Antibody Fv design against a colicin/pyocin immunity protein

The target is a bacterial colicin/pyocin immunity protein.

Target sequence (residues unprefixed): MPMTYEEYLDEVTTLITEKYDLEDEAAIALVMAAQDKEYFCPHDDDPALRNLEQAHADARKLFKERQNFLA

Starting Fv (heavy chain H:, light chain L:, each numbered sequentially): VH: EVQLQESGPGLVKPSETLSLTCTVSGFSLSDYAVSWVRQPPGKGLEWLGVMTVKGKARYNSVFKSRLTISKDNSKNQVSLKLSSVTAADTAVYYCARRQYGRKGLAYWGQGTLVTVSS VL: DIVLTQSPDSLAVSLGERATINCRASESILRFGIDHLHWFQQKPGQPPKLLIYRASTRVSGIPDRFSGSGSRTDFTLTISSLQAEDVAVYYCHQRRNNRHTFGGGTKVEIK

Predicted complex (target, then binder):
């Protein structure tokens, strides 16, 4: 069952705080910044991409590239 | 199968340090954060803190000055130490974890009672 | 910290009747449009058991007489037809962020 878009963003945010040690506000800001840069547009077009495997991958990528998204 | 098991001494003297271990199986501490929660007899649940995947502890502010949470991934263990205990620290201590995709604490250990008494 | 206030502290309900438990948060627990309010049942000598997460979603295997509702700061757990096995203490719980809090609990008894 695919997550809703809101559930997906929330899960990615939670994973960043649990797996990569950003504080809650920093993780929220990072996900919002990625959304503002249209990072999640493919997920909007294909709800099947909103799965747990992809959520872990996005959490890792957003964390690793966070300087690019927050710039 | 996901399992969490708390262990440690059942009796601790006042002013000493309470020390507990949560041993996990069916999952890796390199993949999941684990929380500690306690319950004084006849009272409600109190969240104590969480150990993250990368080894950062986050604490309930009430306990932060006395509380240390640590882990050893190779032993599948999360440890809790609470210093300078009093009778108010008598409680059942639980470790717990969420299921990914859900936010509630879905998996709990059976709990271990720690009594603080002379 | 987000304070959760449950009411009532205890509740006596006849078999087959409705039990209603309230939980109020000191600030909104909404994040990304998701209410991070969860409900647990705890029977004597057992760890808490998750019944409902995200305010209204039942865990698989939980009877449909249990329902959750509410949003932002005001939430309700309803047991539509109380059964003998529902005698327990019920807790609300929030984890909007990685700092959790629990309500004080509501003891439900057979009247």
């Amino acid at each position: 069952m695919p997550m809703t878009y809101e559930e997906y963003l929330d899960e990615v945010t939670t994973l960043i705080t649990e797996k990569y040690d950003l504080e809650d506000e920093a993780a929220i800001a990072l996900v919002m910044a990625a959304q503002d840069k249209e990072y999640f547009c493919p997920h909007d077009d294909d709800p099947a991409l909103r799965n747990l495997e992809q959520a872990h991958a996005d959490a890792r990528k957003l964390f690793k590239e966070r300087q690019n998204f927050l710039a | 199968e996901v399992q969490l098991q708390e262990s440690g001494p059942g009796l601790v003297k006042p002013s000493e340090t309470l020390s507990l271990t949560c041993t996990v199986s069916g999952f890796s501490l390199s993949d999941y954060a684990v929380s500690w929660v306690r319950q004084p007899p006849g009272k409600g649940l109190e969240w104590l803190g969480v150990m993250t995947v990368k080894g950062k502890a986050r604490y309930n502010s009430v306990f932060k000055s006395r509380l240390t949470i640590s882990k050893d991934n190779s032993k599948n263990q999360v440890s809790l130490k609470l210093s300078s205990v009093t009778a108010a620290d008598t409680a059942v201590y639980y470790c717990a974890r969420r299921q990914y995709g859900r936010k509630g604490l879905a998996y709990w250990g059976q709990g271990t009672l720690v009594t603080v008494s002379s | 910290d987000i304070v959760l206030t449950q009411s009532p502290d205890s509740l006596a309900v006849s078999l087959g009747e409705r039990a209603t438990i309230n939980c109020r948060a000191s600030e909104s627990i909404l994040r990304f449009g998701i209410d991070h309010l969860h409900w647990f049942q705890q029977k004597p000598g057992q760890p808490p058991k998750l019944l409902i997460y995200r305010a209204s979603t039942r865990v698989s295997g939980i009877p449909d007489r249990f329902s959750g509702s509410g949003s932002r700061t005001d939430f309700t757990l309803t047991i539509s037809s109380l059964q003998a096995e529902d005698v327990a203490v019920y807790y609300c719980h929030q984890r909007r962020n990685n700092r959790h809090t629990f309500g004080g609990g509501t003891k439900v008894e057979i009247k």

All structures and binding outcomes here are computed predictions, and none has been measured.

1. H:Tyr100Phe + L:Phe32Leu + L:His36Arg. Initially, H:Tyr100 rests against Leu15, Leu52 and His56, L:Phe32 covers a patch including Leu9, Val31 and Met32, and L:His36 hydrogen-bonds to Asp10. Together the changes badly hurt predicted binding, so the start remains the running best. H:Phe100 shifts toward Met3 and Ala55, L:Leu32 covers less surface, and L:Arg36 pairs with Asp10 and Asp24. Fitting the longer arginine may cost more than its salt bridges return, though no change is isolated.

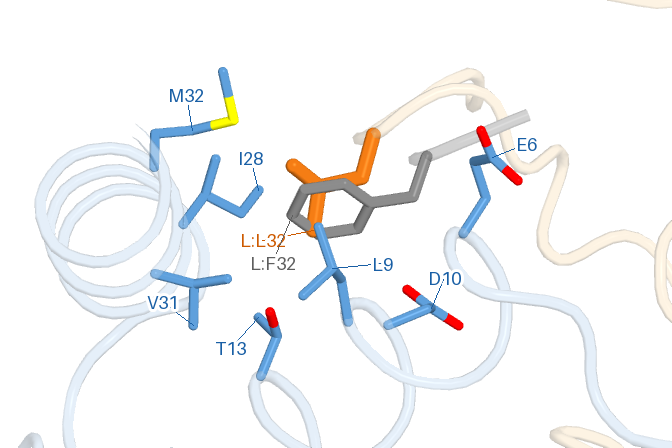
L:Phe32Leu beside Leu9, Thr13 and Met32, with the old side chain gray, the new one orange and target residues blue. Throughout, dashed lines are the polar contacts of just the one model drawn; only those that persist from model to model count as bonds in the text.

2. H:Thr52Leu + H:Tyr100Phe + L:Arg96Leu. H:Thr52 hydrogen-bonds to Asp21, H:Tyr100 lies against Leu15, Leu52 and His56, and L:Arg96 has no steady partner. The complex is predicted to form more readily, and all three carry forward. H:Leu52 meets Glu18 and Asp21, L:Leu96 reaches Asp24, and H:Phe100 settles among Met3, Glu11, Asn51, Leu52 and Ala55. That partly nonpolar site plausibly suits a ring without a hydroxyl, which points to the light-chain changes as the trouble in trial 1.

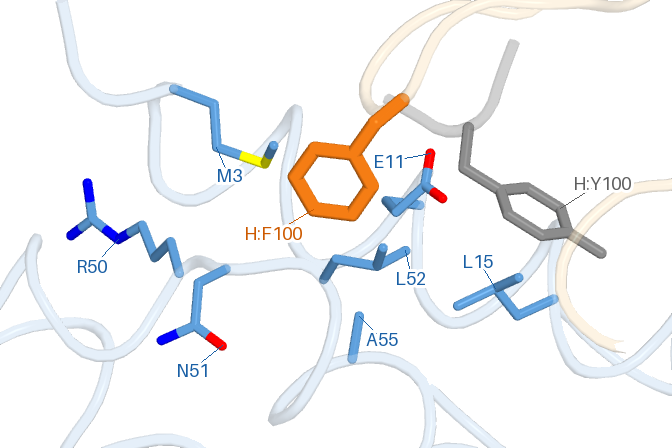
H:Tyr100Phe with Met3, Glu11, Leu52 and Ala55.

3. H:Phe100Leu + L:Arg31Asn. H:Phe100 occupies the site just described, while L:Arg31 leans on Ile28. This variant is expected to bind far worse and is dropped. L:Asn31 still touches Ile28, but H:Leu100 keeps only Glu11 and Leu52. Leucine seems too small to replace the ring, and removing a positive charge near an acidic surface may add to the loss.

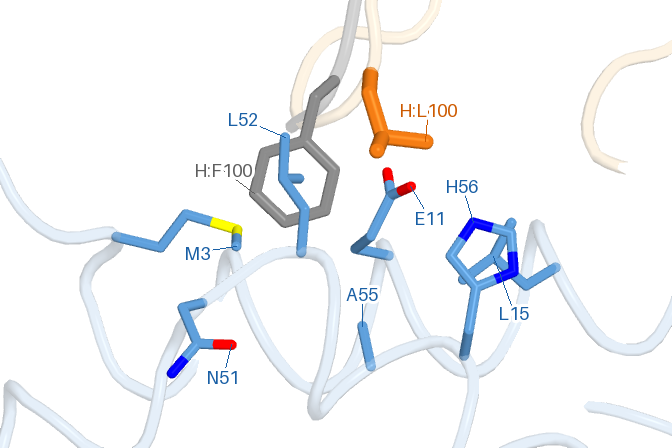
H:Phe100Leu with Met3, Glu11 and Leu52.

4. H:Ala33Asn + L:Phe32Leu. H:Ala33 touches Glu18, and L:Phe32 contacts Thr13 and Ile28. Applied to the running best, the pair disfavors modelled binding and is discarded. L:Leu32 trades Thr13 for Met32. H:Asn33 stays against Glu18, but H:Val53 loses its backbone hydrogen bond there, suggesting that the larger asparagine crowds this spot.

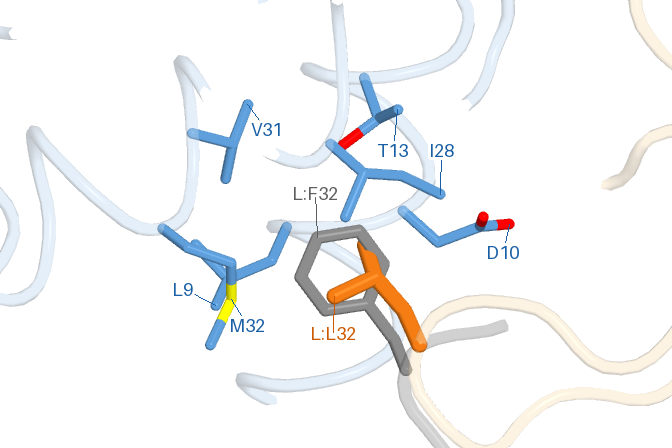
L:Phe32Leu with Thr13, Ile28 and Met32.

5. H:Val53Ile + H:Arg58Lys. In CDR-H2, H:Val53 bonds backbone to backbone with Glu18 and touches Lys19, while H:Arg58 pairs with Asp21 and Glu23. The model says the changes strengthen the interface, and both are kept. H:Ile53 preserves valine's contacts, and H:Lys58 concentrates on Asp21. Isoleucine may fill the space more snugly, but the contacts do not clearly explain the gain.

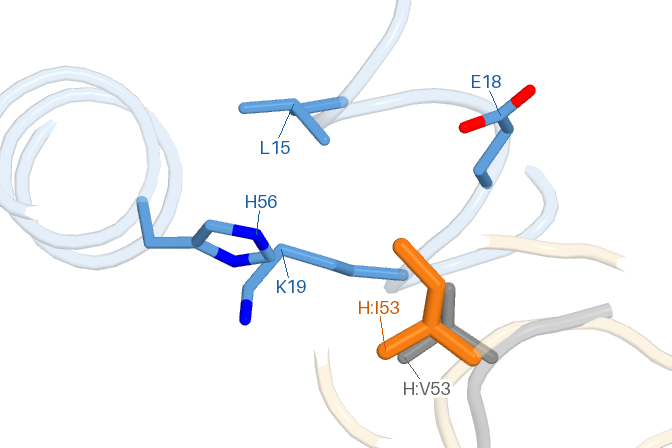
H:Val53Ile with Leu15, Glu18 and Lys19.

6. H:Ile53Trp + H:Lys54Glu + H:Lys56Asn. H:Ile53 holds the Glu18 backbone, H:Lys54 lies along Lys19 and Tyr20, and H:Lys56 forms a salt bridge with Asp21. The predicted effect is strongly detrimental, so the running best stands. H:Glu54 gains a salt bridge to Lys19, but H:Trp53 loses the backbone bond and H:Asn56 hardly reaches Asp21. The bulky indole probably displaces the loop, outweighing the improved charge pairing.

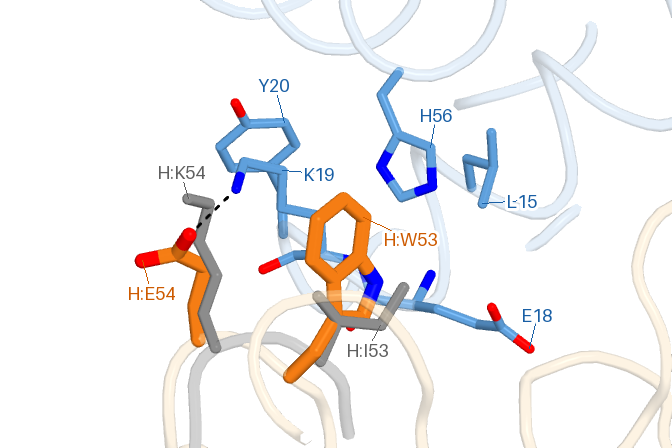
H:Ile53Trp + H:Lys54Glu with Glu18, Lys19 and Tyr20.

7. H:Leu52Ile + H:Arg98Ile. H:Leu52 contacts Glu18 and Asp21, and H:Arg98 bridges Glu11 and Glu18. Computed binding suffers severely, and neither change is kept. The variant cannot be placed reliably on the target, so its contacts are unknown. Leaving two helix glutamates without their shared arginine is the likeliest cause, though branching at H:52 could also matter.

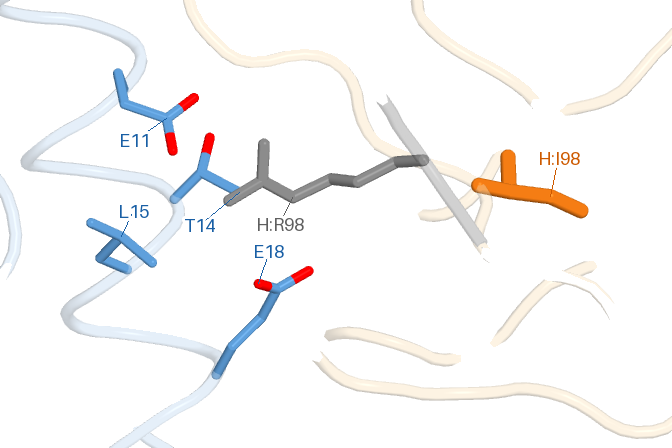
H:Arg98Ile, overlaid on the earlier design's pose, with Glu11, Thr14 and Glu18.

8. H:Ser30Lys + L:Asn98Asp. H:Ser30 grazes His56, and L:Asn98 hydrogen-bonds to both the side chain and backbone of Thr17. The complex is expected to form less readily, and the pair is set aside. H:Lys30 remains peripheral. L:Asp98 loses the backbone bond and puts a negative charge beside Glu18, so repulsion and the missing amide donor probably explain the decline.

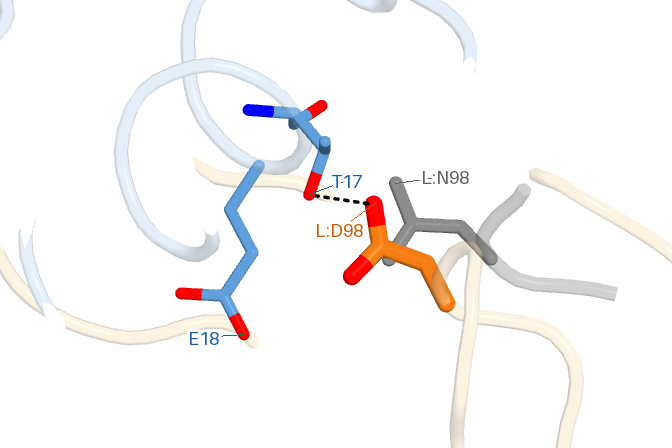
L:Asn98Asp with Thr17 and Glu18.

9. H:Lys54Ser + H:Lys56Ser + H:Arg102Glu. H:Lys54 sits near the like-charged Lys19, H:Lys56 pairs with Asp21, and H:Arg102 only brushes Glu11. The variant is predicted to bind better and becomes the running best. Both serines hydrogen-bond to Asp21, and H:Ser54 adds a backbone bond to Glu18. H:Glu102 bonds to Thr14 and, through its backbone, to Glu11. These short polar links and the relief of repulsion at Lys19 appear to outweigh having glutamate near Asp10.

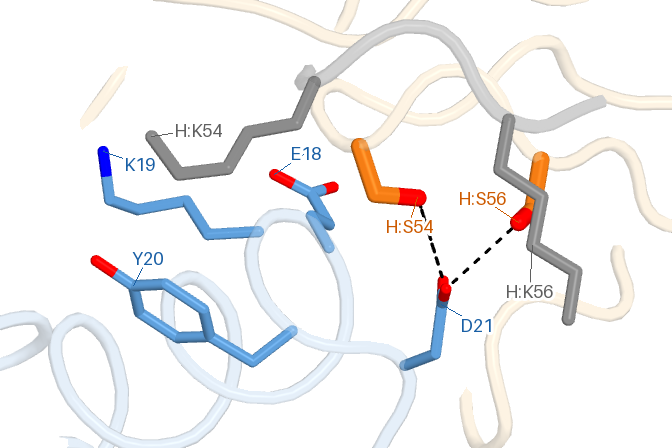
H:Lys54Ser + H:Lys56Ser with Glu18, Lys19 and Asp21.

10. H:Ser54Gly + L:Ile34Leu. H:Ser54 engages Glu18, Lys19 and Asp21, while L:Ile34 rests on Glu7 and Asp10. Applied to the running best, the pair is binding-neutral in the model and is not adopted. H:Gly54 retains only the Glu18 backbone bond, and L:Leu34 keeps isoleucine's partners. The main chain may therefore matter more at H:54 than the hydroxyl does.

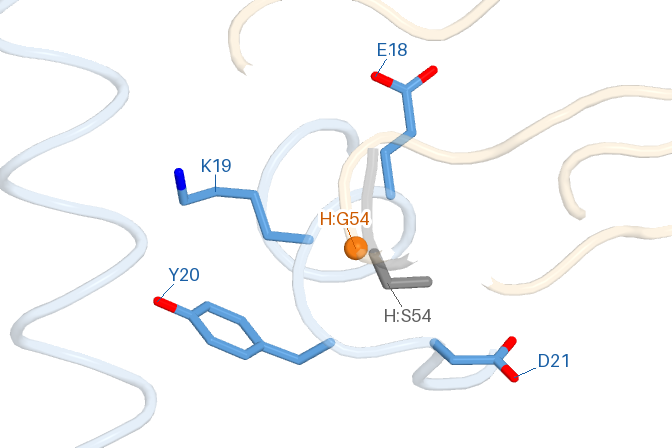
H:Ser54Gly with Glu18, Lys19 and Asp21.

11. H:Ile53Tyr + L:Arg31Ala + L:Ile34Asn. H:Ile53 bonds to the Glu18 backbone, and L:Ile34 touches Glu7 and Asp10. L:Arg31 now pairs with Asp10 and Asp24 and hydrogen-bonds to Thr14. The model says the interface weakens sharply, and the changes are dropped. H:Tyr53 exchanges the Glu18 bond for one to the Leu15 backbone, while both new light-chain residues nearly lose contact. A large aromatic at H:53 again seems disruptive, though the lost CDR-L1 contacts could matter as much.

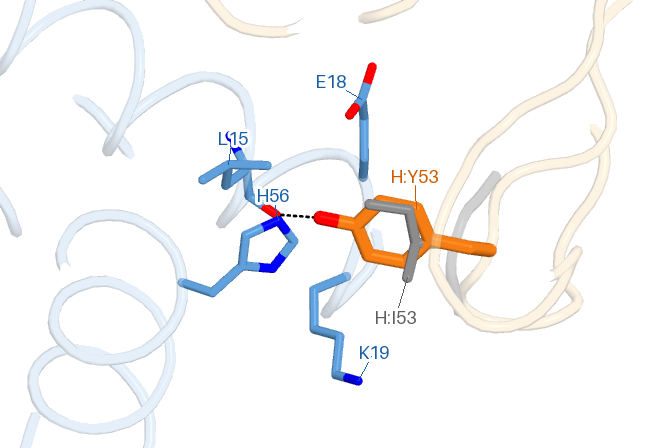
H:Ile53Tyr with Leu15, Glu18 and Lys19.

12. H:Ser54Lys + H:Arg98His + H:Phe100Tyr. H:Ser54 bonds to Glu18 and Asp21, H:Arg98 spans Glu11 and Glu18, and H:Phe100 sits by Met3 and Ala55. The computed effect is highly detrimental, leaving the running best unchanged. H:Lys54 loses both hydrogen bonds, H:Tyr100 swings toward Leu15 and Glu18, and H:His98 reaches only Glu18. Shorter and mostly uncharged, histidine probably cannot replace arginine, although the other two changes also undo parts of earlier gains.

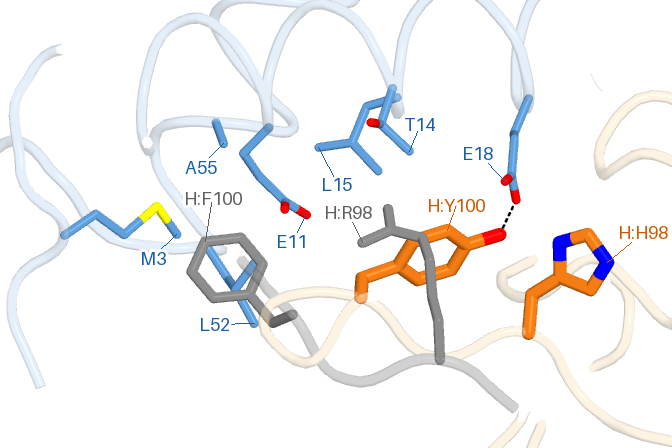
H:Phe100Tyr + H:Arg98His with Glu11, Glu18 and Leu52.

13. H:Asp31Gly + H:Lys58Ile. The H:Asp31 backbone bonds to His56, and H:Lys58 now pairs with Glu23. The changes neither help nor hurt predicted binding and are not retained. H:Gly31 just skims His56, and H:Ile58 has no lasting contact. The lost interactions seem to contribute little, as is common for polar contacts exposed to water.

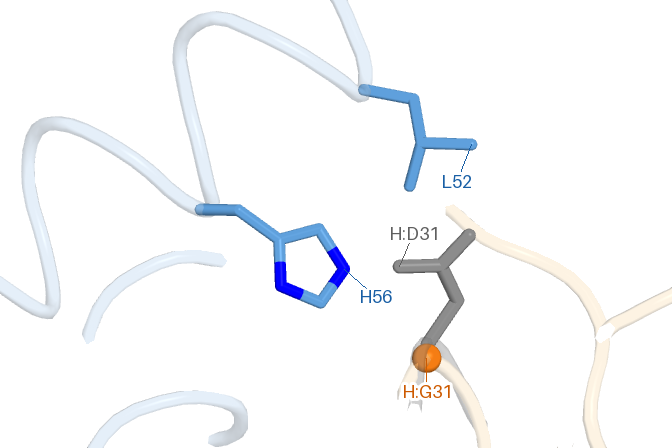
H:Asp31Gly with Leu52 and His56.

14. H:Glu102Tyr + L:Arg95Tyr. H:Glu102 bonds to Glu11 and Thr14, and L:Arg95 forms a salt bridge with Glu18. The complex is predicted to form about as readily, so the running best stays. H:Tyr102 largely disengages, but L:Tyr95 hydrogen-bonds to Glu18 and H:Lys103 picks up Asp10 and Thr14. These replacement contacts may offset the losses.

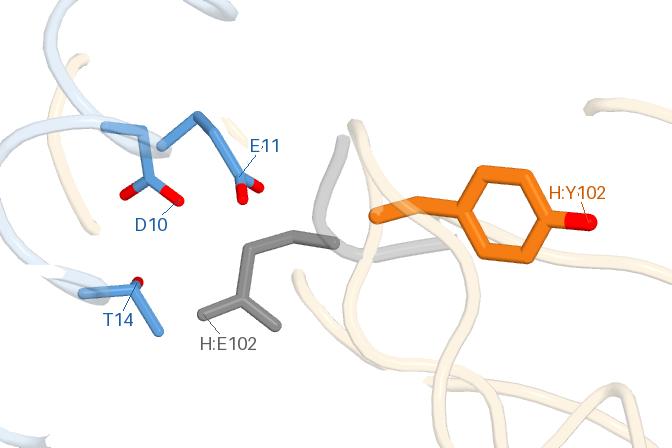
H:Glu102Tyr with Asp10, Glu11 and Thr14.

15. H:Glu102Gln + L:Phe32Leu + L:Leu96Gln. H:Glu102 holds Glu11 and Thr14, L:Phe32 spreads across the patch around Leu9 and Val31, and L:Leu96 grazes Asp24. The variant is expected to bind about equally and is not carried forward. Both glutamines make only marginal contact, and L:Leu32 keeps just Ile28 and Met32. New contacts from H:Lys103 and L:Asn97 may compensate, and the result suggests that L:Phe32Leu alone need not explain trials 1 and 4.

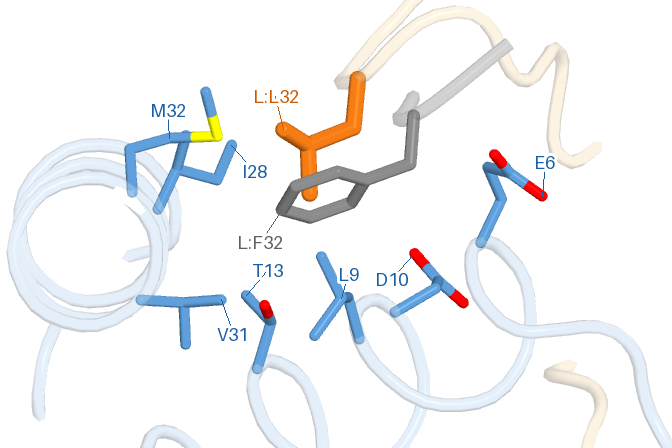
L:Phe32Leu with Leu9, Ile28, Val31 and Met32.

16. H:Ser54Asn + H:Glu102His + L:Arg95Gln. H:Ser54 contacts Glu18, Lys19 and Asp21, H:Glu102 bonds to Glu11 and Thr14, and L:Arg95 pairs with Glu18. Applied to the running best, the set disfavors predicted binding and is discarded. H:Asn54 preserves serine's contacts, H:His102 scarcely meets Glu11, and L:Gln95 lets go of Glu18. Since similar losses at H:102 are tolerated in trials 14 and 15, L:95 is the likelier cause.

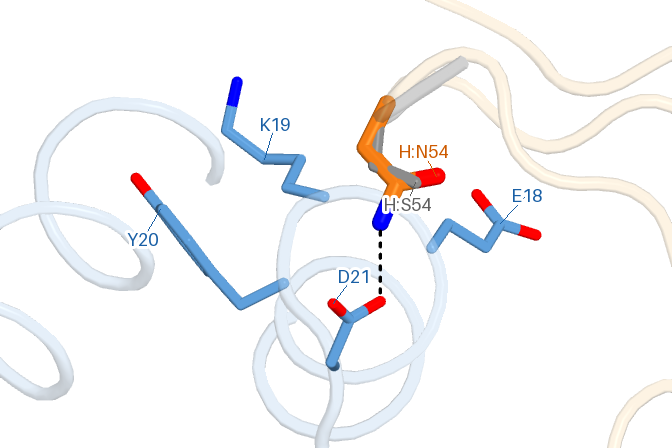
H:Ser54Asn with Glu18, Lys19 and Asp21.

The best design overall comes from trial 9 and is predicted to bind far better than the start, with a confidently modelled interface. It carries H:Thr52Leu + H:Val53Ile + H:Lys54Ser + H:Lys56Ser + H:Arg58Lys + H:Tyr100Phe + H:Arg102Glu + L:Arg96Leu.

Final Fv: VH: EVQLQESGPGLVKPSETLSLTCTVSGFSLSDYAVSWVRQPPGKGLEWLGVMLISGSAKYNSVFKSRLTISKDNSKNQVSLKLSSVTAADTAVYYCARRQFGEKGLAYWGQGTLVTVSS VL: DIVLTQSPDSLAVSLGERATINCRASESILRFGIDHLHWFQQKPGQPPKLLIYRASTRVSGIPDRFSGSGSRTDFTLTISSLQAEDVAVYYCHQRLNNRHTFGGGTKVEIK

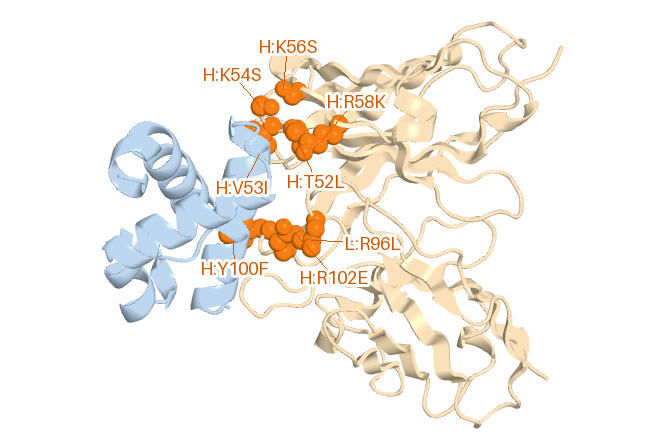
The final complex, with the target pale blue, the binder pale orange and side chains that differ from the start as orange spheres.

The predictions favor a binder built around the acidic helix bearing Asp10, Glu11 and Glu18, although each position's role is inferred from combined changes. They favor arginine at H:98 and L:31, a donor long enough to reach Glu18 at L:95, and a neutral amide at L:98 for Thr17. Phenylalanine at H:100 best suits the site by Met3, Leu52 and Ala55. CDR-H2 fares best with aliphatic residues at H:52 and H:53 and small ones at H:54 and H:56, keeping it close to the Glu18 backbone and Asp21.

H:31, H:58 and H:102 appear more tolerant, and leucine can serve at L:32 or L:34. The predictions argue against large aromatics at H:53, asparagine at H:33, arginine at L:36, an acid at L:98, and removing the arginines that pair with the helix without replacing their contacts.